# Reading an antibody interface with Replication protein A3

The target is Replication protein A3 from Percomorphaceae, or possibly one domain of it: MAGILDVPKPRITCSLLSQYISRPVCFVGRVEKVHPTGKTFTVADGEGKIATVELNDPLEEGLSGIVEVIGMVSNKGVLMASTYNLLREDKGIPFDLELYTEALKVIHDFPQHYPFEVAASG

The starting binder is an antibody Fv: VH: EVQLVQSGAEVKKPGESLKISCKGSGYTSTNYFDAWVRQMPGKGLEWMGMIFSDNLRTRYSPSFQGQVTISADKSITTAYLQWSSLKASDTAMYYCARMIIENDRLFEYWGQGTLVTVSS VL: DIVMTQTPLSSPVTLGQPASISCRSSQSLDYPNGDTWLSWLQQRPGQPPRLLIYKVSDRASGVPDRFSGSGAGTDFTLKISRVEAEDVGVYYCMQLRLGRLTFGGGTKVEIK

Predicted starting complex, target first:
């Protein structure tokens, strides 16, 4: 427990998965499909690209909406979740996944202007 | 070619223990799960529980929780169904079925069945 | 758990005539943003179950096109357009949701 949760985790999108193999990451996306076993689900980033999330403990109930996944990227590009958080979208203020994704692309494309990794806040 | 081969038929007495097996071959994925299904004589199919190959976690049907133990040996692609003390009511055909997680075909692979007869 | 109810319990059919089997679930099997994981199994006399239809309407490998599946929500149907002697057996619907598998009670198809 103290390992992955105690280090800063870069926030990434699907296009960066291959660069973060075997590394801890934070991924935010919209749940698209839940496997009938509850063992995996897919998430889309703000560009609509799909990543697969695999859980150690299968889901006990359905999952939808925006999730924040904290875990490791496997050699096959699967997000091996240590934990995930459902981000609630209150009635008046939905999470802007497209804007979030666009901001991350700028940060990663121009590291000379952002000399720090984008890390999970919490 | 994918195959599931179950252990042979068993004739047992009440109170005896038993462990039956289901061995898979012919595929390359190591990310699968196995379900055990009971069919009592002349009756339909009943799900007993399942086991995930990656971390050996189990999930049991409420009717079978505490009645049987499901386990596996990933190194030989084999799942097991086990009783510590058989009852006459355990007389049934037992099937294993396997789903490869990356696959869309829900329980495409079935074993041939293991007939368990429990009588005095 | 989701209860799967099949009708009829028995379907005697003249060779070459159609058969229709209904399966109803106690709650919707439609997943948000996903496929519907409803399958049909065939169990011929003395044999293990065999996957016939998956994801409501997709035929498994080697399944003749006289078998078709349809439905959504809570109501699903398996049809055999022209019953042949080899189609005798018991047909089960089944569903998997969040690692919990349930079967319908079965429908026996037989030649009259």

Binder residues carry H: or L: for the heavy or light chain, and target residues have no prefix. Numbering runs sequentially along each chain rather than following an antibody scheme.

The site comprises two stretches of strand and loop, Val31 to Lys39 and Glu54 to Ser64. CDR-H3 and CDR-L3 meet His35, Pro36 and Thr37. CDR-L1 reaches Glu32 and Lys33, while CDR-H2 faces Lys39 and the acidic Glu54, Asp57 and Glu60.

All structures and binding changes here are computed, and none has been checked by experiment. Each mutant is made from, and compared with, the parent, meaning the best design so far.

## 1. Phenylalanine in place of L:Gly99

This CDR-L3 glycine forms backbone-to-backbone hydrogen bonds with Pro36 and Thr37. If the binder is given phenylalanine here, it is expected to bind far worse. No reliable pose emerges, but a bulky ring plausibly keeps the two backbones apart.

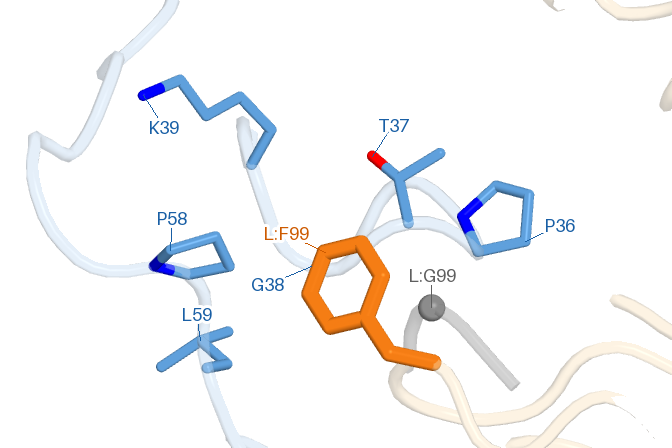
Phenylalanine (orange, new) in place of L:Gly99 (gray, old), with target residues including Pro36, Thr37 and Pro58 in blue. Only one of the repeated predictions is pictured each time, with dashes for its possible hydrogen bonds; some don't hold up in repeat predictions, and the text doesn't count them.

## 2. Tyrosine in place of L:Arg97

This CDR-L3 arginine only grazes Pro36. It would seem that tyrosine leaves predicted affinity higher, and the mutant becomes the parent. Tyrosine merely brushes Pro36 and Gly62, but neighboring L:Leu96 gains contact with Thr37, so the benefit may lie in how the loop settles.

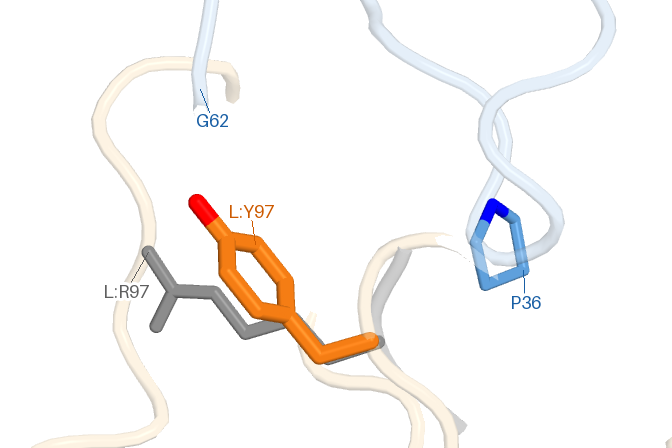
Tyrosine in place of L:Arg97, with Pro36 and Gly62.

## 3. Aspartate in place of L:Tyr97, leucine in place of L:Gly99

The tyrosine skims Pro36 and Gly62, and the glycine bonds to Pro36 and Thr37. According to the prediction, these mutations make the binder far worse at holding the target.

Aspartate hardly reaches Pro36. Leucine rests against Thr37 and Pro58 but keeps only the Pro36 backbone bond, while H:Phe52 and L:Leu96 lose Thr37. Crowding at L:99 would fit mutant 1, although the aspartate may contribute.

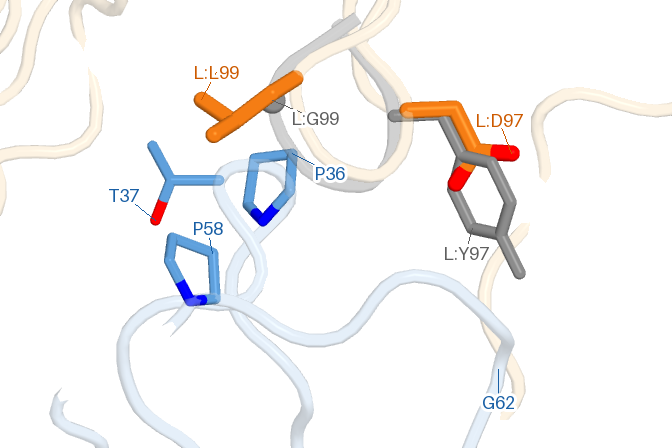
Aspartate in place of L:Tyr97 and leucine in place of L:Gly99, with Pro36, Thr37, Pro58 and Gly62.

## 4. Histidine in place of L:Trp37

This CDR-L1 tryptophan lies against Pro36. In the model, the histidine mutant looks like neither a better nor a worse binder than the parent, so tryptophan stays. Histidine still meets Pro36, now joined by H:Leu106, while L:Leu96 loses Thr37. A smaller aromatic ring apparently suffices against the proline.

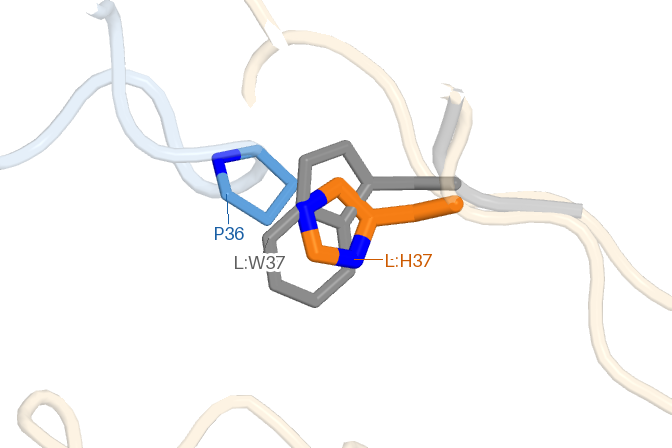
Histidine in place of L:Trp37, with Pro36.

## 5. Lysine in place of L:Leu98

This CDR-L3 leucine contacts Leu59 and Glu61, and its backbone bonds to that of Pro36. Given lysine here, the binder is predicted to bind far worse. The complex cannot be placed with confidence, so new contacts are unknown. Bringing a charge against nonpolar Leu59 may cost more than nearby Glu61 repays.

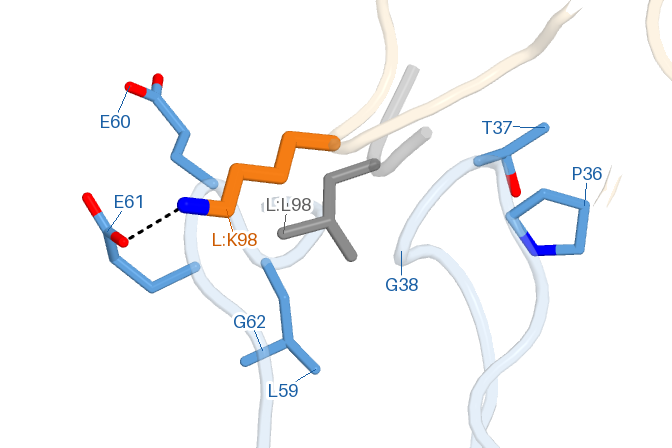
Lysine in place of L:Leu98, with target residues including Pro36, Leu59 and Glu61.

## 6. Asparagine in place of L:Arg100

In the parent, this CDR-L3 arginine forms a salt bridge with Glu60. Asparagine would seem to leave computed affinity lower.

The shorter, neutral side chain finds no lasting partner. H:Arg59 also loses its Glu60 bridge and its bonds to the Pro58 and Leu59 backbone. The two arginines probably secure this acidic loop together, and new CDR-L1 contacts with Val34 and Ser64 do not appear to compensate.

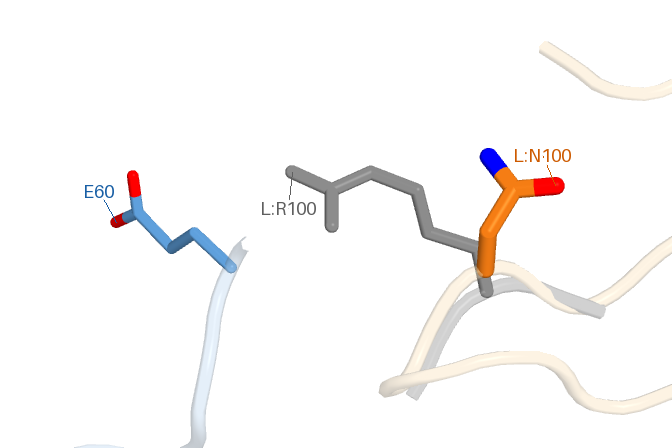
Asparagine in place of L:Arg100, with Glu60.

## 7. Aspartate in place of L:Leu96, leucine in place of L:Arg100

L:Leu96 covers Pro36 and Thr37, while L:Arg100 pairs with Glu60. According to the prediction, these mutations make the binder far worse at holding the target. There is no dependable pose to inspect. Burying a charge beside Pro36 and removing a salt bridge could both contribute.

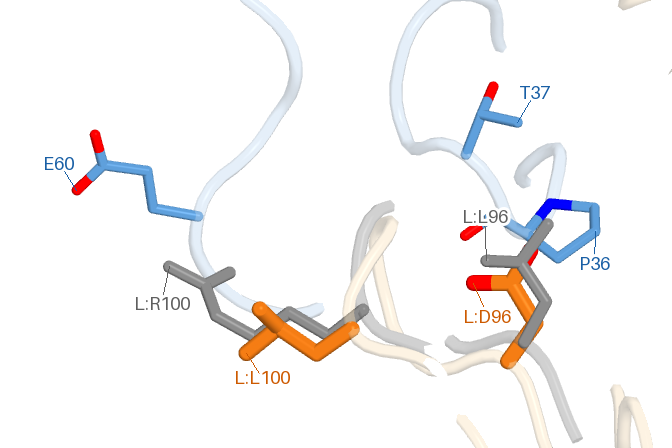
Aspartate in place of L:Leu96 and leucine in place of L:Arg100, with Pro36, Thr37 and Glu60.

## 8. Arginine in place of H:Phe52, histidine in place of H:Asp54

In CDR-H2, the phenylalanine sits against Thr37, Lys39 and Pro58. The aspartate pairs with Lys39, close to the like-charged Glu54. As modelled, this mutant looks like a far worse binder than the parent.

Both new residues engage Glu54, arginine by a salt bridge and histidine by a hydrogen bond. The old contacts disappear, as do bonds from H:Asn55 and H:Arg59 to the target backbone. Those losses probably outweigh the gains.

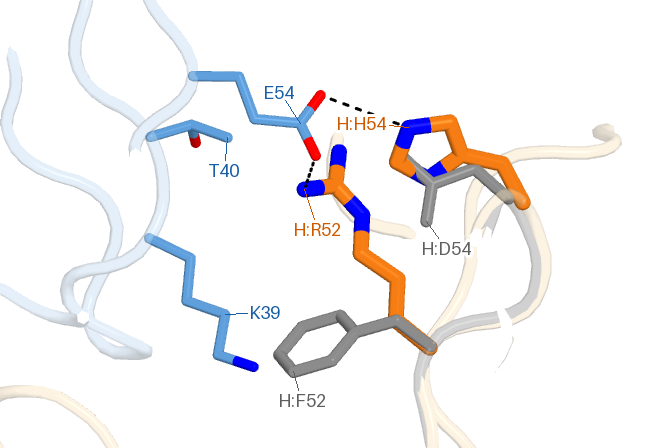
Arginine in place of H:Phe52 and histidine in place of H:Asp54, with Lys39, Thr40 and Glu54, the old binder overlaid on the new pose.

## 9. Tryptophan in place of L:Asn33

In the parent, this CDR-L1 asparagine leans on Lys33. If the binder is given tryptophan here, it is expected to bind about as well, so asparagine stays. Tryptophan contacts Val34 and Gly62 and adds a backbone bond to Val34. However, CDR-L3 loses contacts with Thr37 and Leu59, which may cancel the gain.

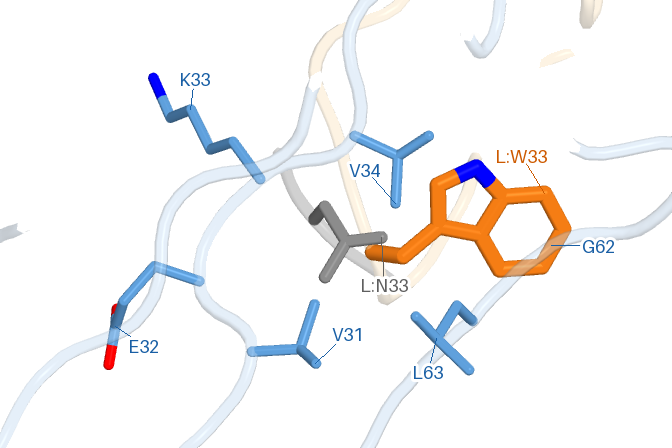
Tryptophan in place of L:Asn33, with target residues including Lys33, Val34 and Gly62.

## 10. Valine in place of H:Phe33

This CDR-H1 phenylalanine presses on Thr37. It would seem that valine leaves predicted affinity higher, and this mutant becomes the parent.

Valine scarcely reaches Thr37, but three other residues gain packing: H:Met99 with Thr37, H:Leu106 with Pro36 and L:Tyr31 with Val34. Removing the large ring may let the surrounding loops sit closer.

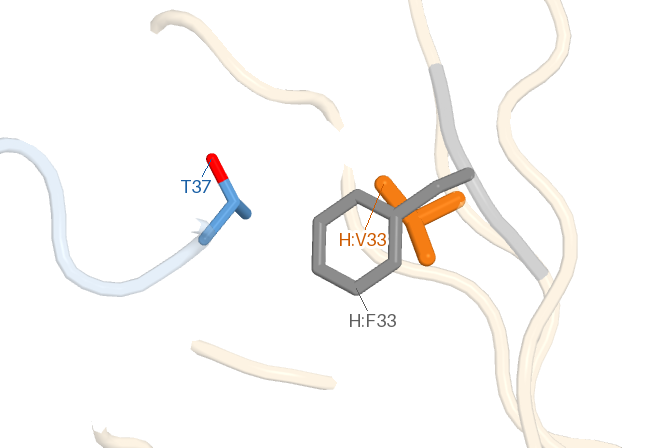
Valine in place of H:Phe33, with Thr37.

## 11. Serine in place of H:Phe107, valine in place of L:Asn33

The CDR-H3 phenylalanine has no persistent target contact, and the asparagine touches Lys33. According to the prediction, the pair makes the binder better at holding the target. Both mutations pass into the new parent.

Valine nestles among Val31, Glu32, Val34 and Ser64. Serine does not engage the target, but in its loop H:Asp104 gains a salt bridge with Lys33 and H:Ile101 reaches Pro36. The packing gained in mutant 10 is lost. Valine's fit, a shift in CDR-H3, or both could explain the improvement.

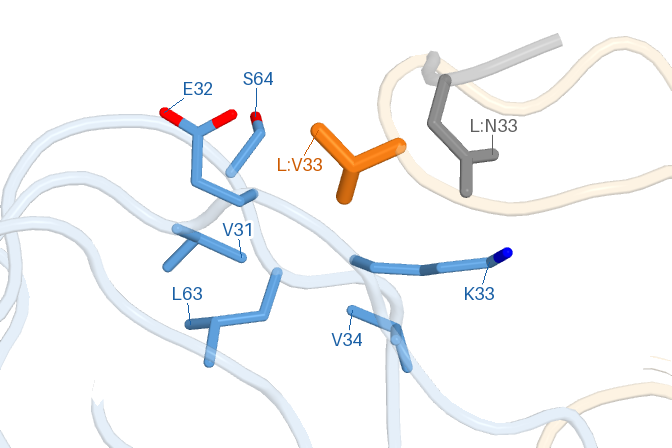
Valine in place of L:Asn33, with Val31 to Val34, Leu63 and Ser64, the old binder overlaid on the new pose.

## 12. Tryptophan in place of H:Asp54, glutamine in place of L:Leu98

The aspartate pairs with Lys39, while the leucine contacts Leu59 and Glu61 and bonds to the Pro36 backbone. In the model, this mutant looks like a far worse binder than the parent.

Tryptophan lies against Lys39 without a salt bridge, and H:Phe52 and H:Asn55 lose that lysine. Glutamine keeps the Pro36 bond, touches Val34, Leu59, Gly62 and Leu63, and bonds to the Leu63 backbone. Disrupting the Lys39 network or placing a polar group among nonpolar neighbors could each be costly.

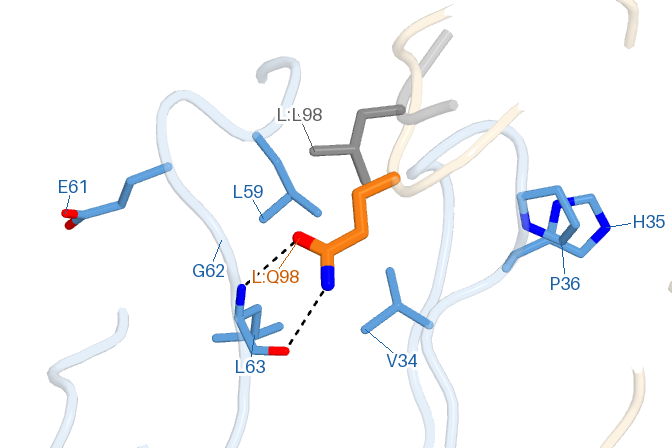
Glutamine in place of L:Leu98, with target residues including Val34, Pro36, Leu59 and Leu63.

## 13. Aspartate in place of both H:Asn55 and L:Val33

The CDR-H2 asparagine hydrogen-bonds to Lys39 and the Asn56 backbone. The valine contacts Val31, Glu32, Val34 and Ser64. Given both aspartates, the binder is predicted to bind far worse.

H:Asp55 forms a salt bridge with Lys39 and L:Asp33 with Lys33, but the Asn56 bond and valine's packing are gone. Both lysines already have acidic partners in the parent, so extra charges may add little.

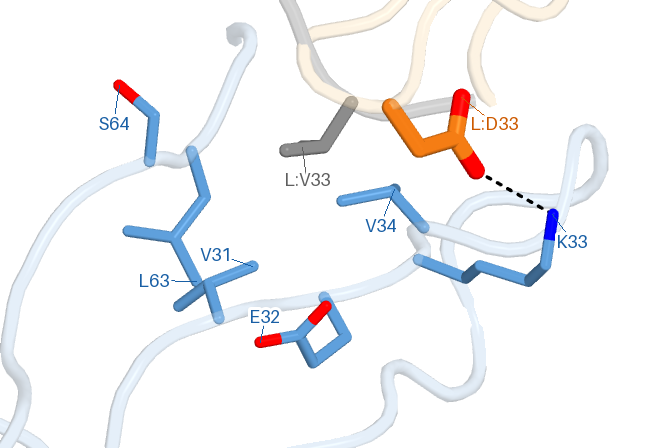
Aspartate in place of L:Val33, with Val31 to Val34, Leu63 and Ser64.

## 14. Threonine in place of L:Val33

The parent's valine again sits among Val31, Glu32, Val34 and Ser64. It would seem that threonine leaves computed affinity about where it was, so valine stays. Threonine retains Val31 and Ser64 and bonds to the backbones of Val34 and Leu63. Similar in shape, it apparently trades some packing for hydrogen bonds.

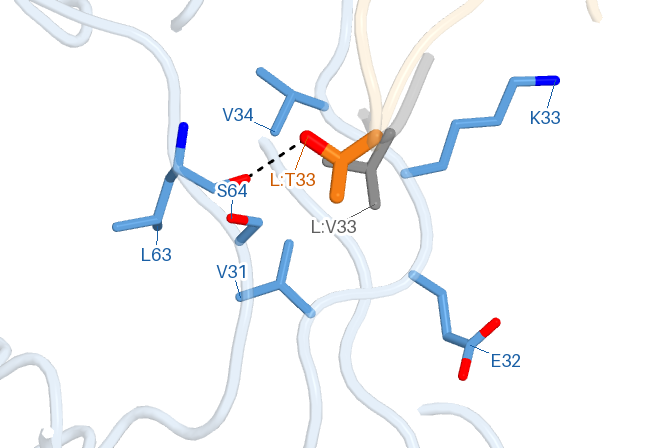
Threonine in place of L:Val33, with Val31 to Val34, Leu63 and Ser64.

## 15. Isoleucine in place of L:Val33, leucine in place of L:Trp37

The valine occupies the patch around Val31 and Ser64, and the tryptophan covers Pro36. According to the prediction, these mutations make the binder far worse at holding the target. No trustworthy pose is available to explain this. Isoleucine may fit poorly, or Pro36 may need its aromatic partner.

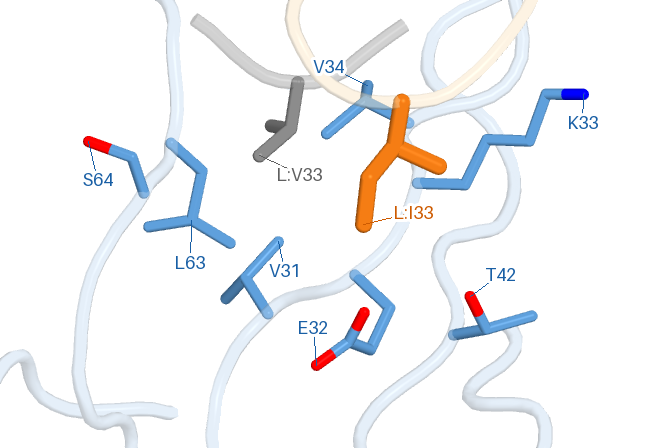
Isoleucine in place of L:Val33, with target residues including Val31, Val34 and Ser64, the mutant overlaid on the parent's pose.

## 16. Methionine in place of L:Trp37

The tryptophan's ring rests on Pro36. As modelled, the methionine mutant looks like a worse binder than the parent.

Methionine still touches Pro36. L:Val33 and L:Tyr97 gain bonds to the target backbone, while H:Arg57 loses Asn56, so the contacts offer no clear explanation. Since histidine is tolerated in an earlier parent, a flat ring probably suits the proline better than a flexible chain.

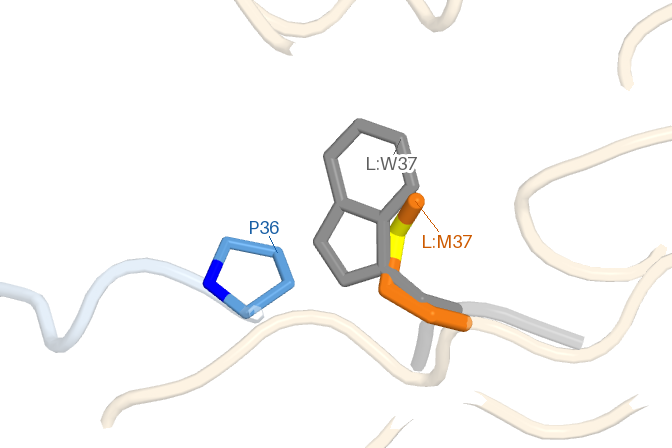
Methionine in place of L:Trp37, with Pro36.

## What this target wants

The best design overall is mutant 11: VH: EVQLVQSGAEVKKPGESLKISCKGSGYTSTNYVDAWVRQMPGKGLEWMGMIFSDNLRTRYSPSFQGQVTISADKSITTAYLQWSSLKASDTAMYYCARMIIENDRLSEYWGQGTLVTVSS VL: DIVMTQTPLSSPVTLGQPASISCRSSQSLDYPVGDTWLSWLQQRPGQPPRLLIYKVSDRASGVPDRFSGSGAGTDFTLKISRVEAEDVGVYYCMQLYLGRLTFGGGTKVEIK

It carries L:Tyr97, H:Val33, H:Ser107 and L:Val33. Its interface is modelled with confidence, and it is predicted to bind far better than the starting antibody.

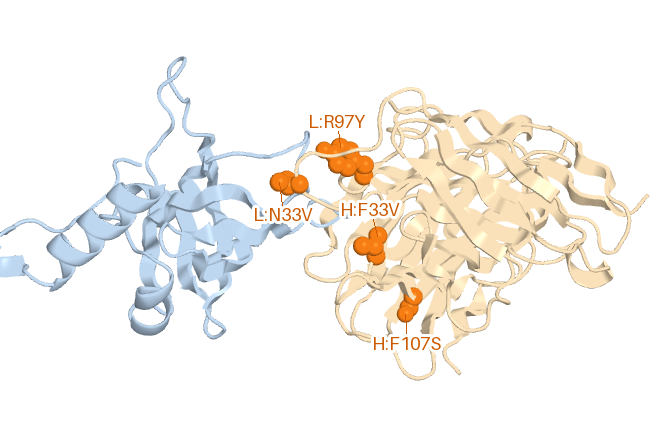
The final complex, with the target pale blue, the binder pale orange and side chains that differ from the start as orange spheres.

The predictions favor a close fit around Pro36 and Thr37. That means glycine at L:99 for backbone bonding, leucine at L:98 and probably L:96, and an aromatic ring at L:37. Nearby, they prefer valine to phenylalanine at H:33 and tyrosine to arginine at L:97. Valine and threonine serve about equally at L:33, although valine's gain is seen only together with H:Ser107.

Around that core, they favor keeping the charge pairs: H:Arg59 and L:Arg100 with Glu60, and H:Asp54 with Lys39, flanked by the H:Phe52 ring and the H:Asn55 amide. The modelled interface also uses H:Arg57 at Asp57, H:Ile101 at His35 and Pro36, and H:Asp104 and L:Asp35 at Lys33, though these positions are untested.

The predictions argue against bulk at L:99, charge at the CDR-L3 leucines, aliphatic replacements for L:Trp37, and new salt bridges that come at the expense of existing packing and backbone hydrogen bonds.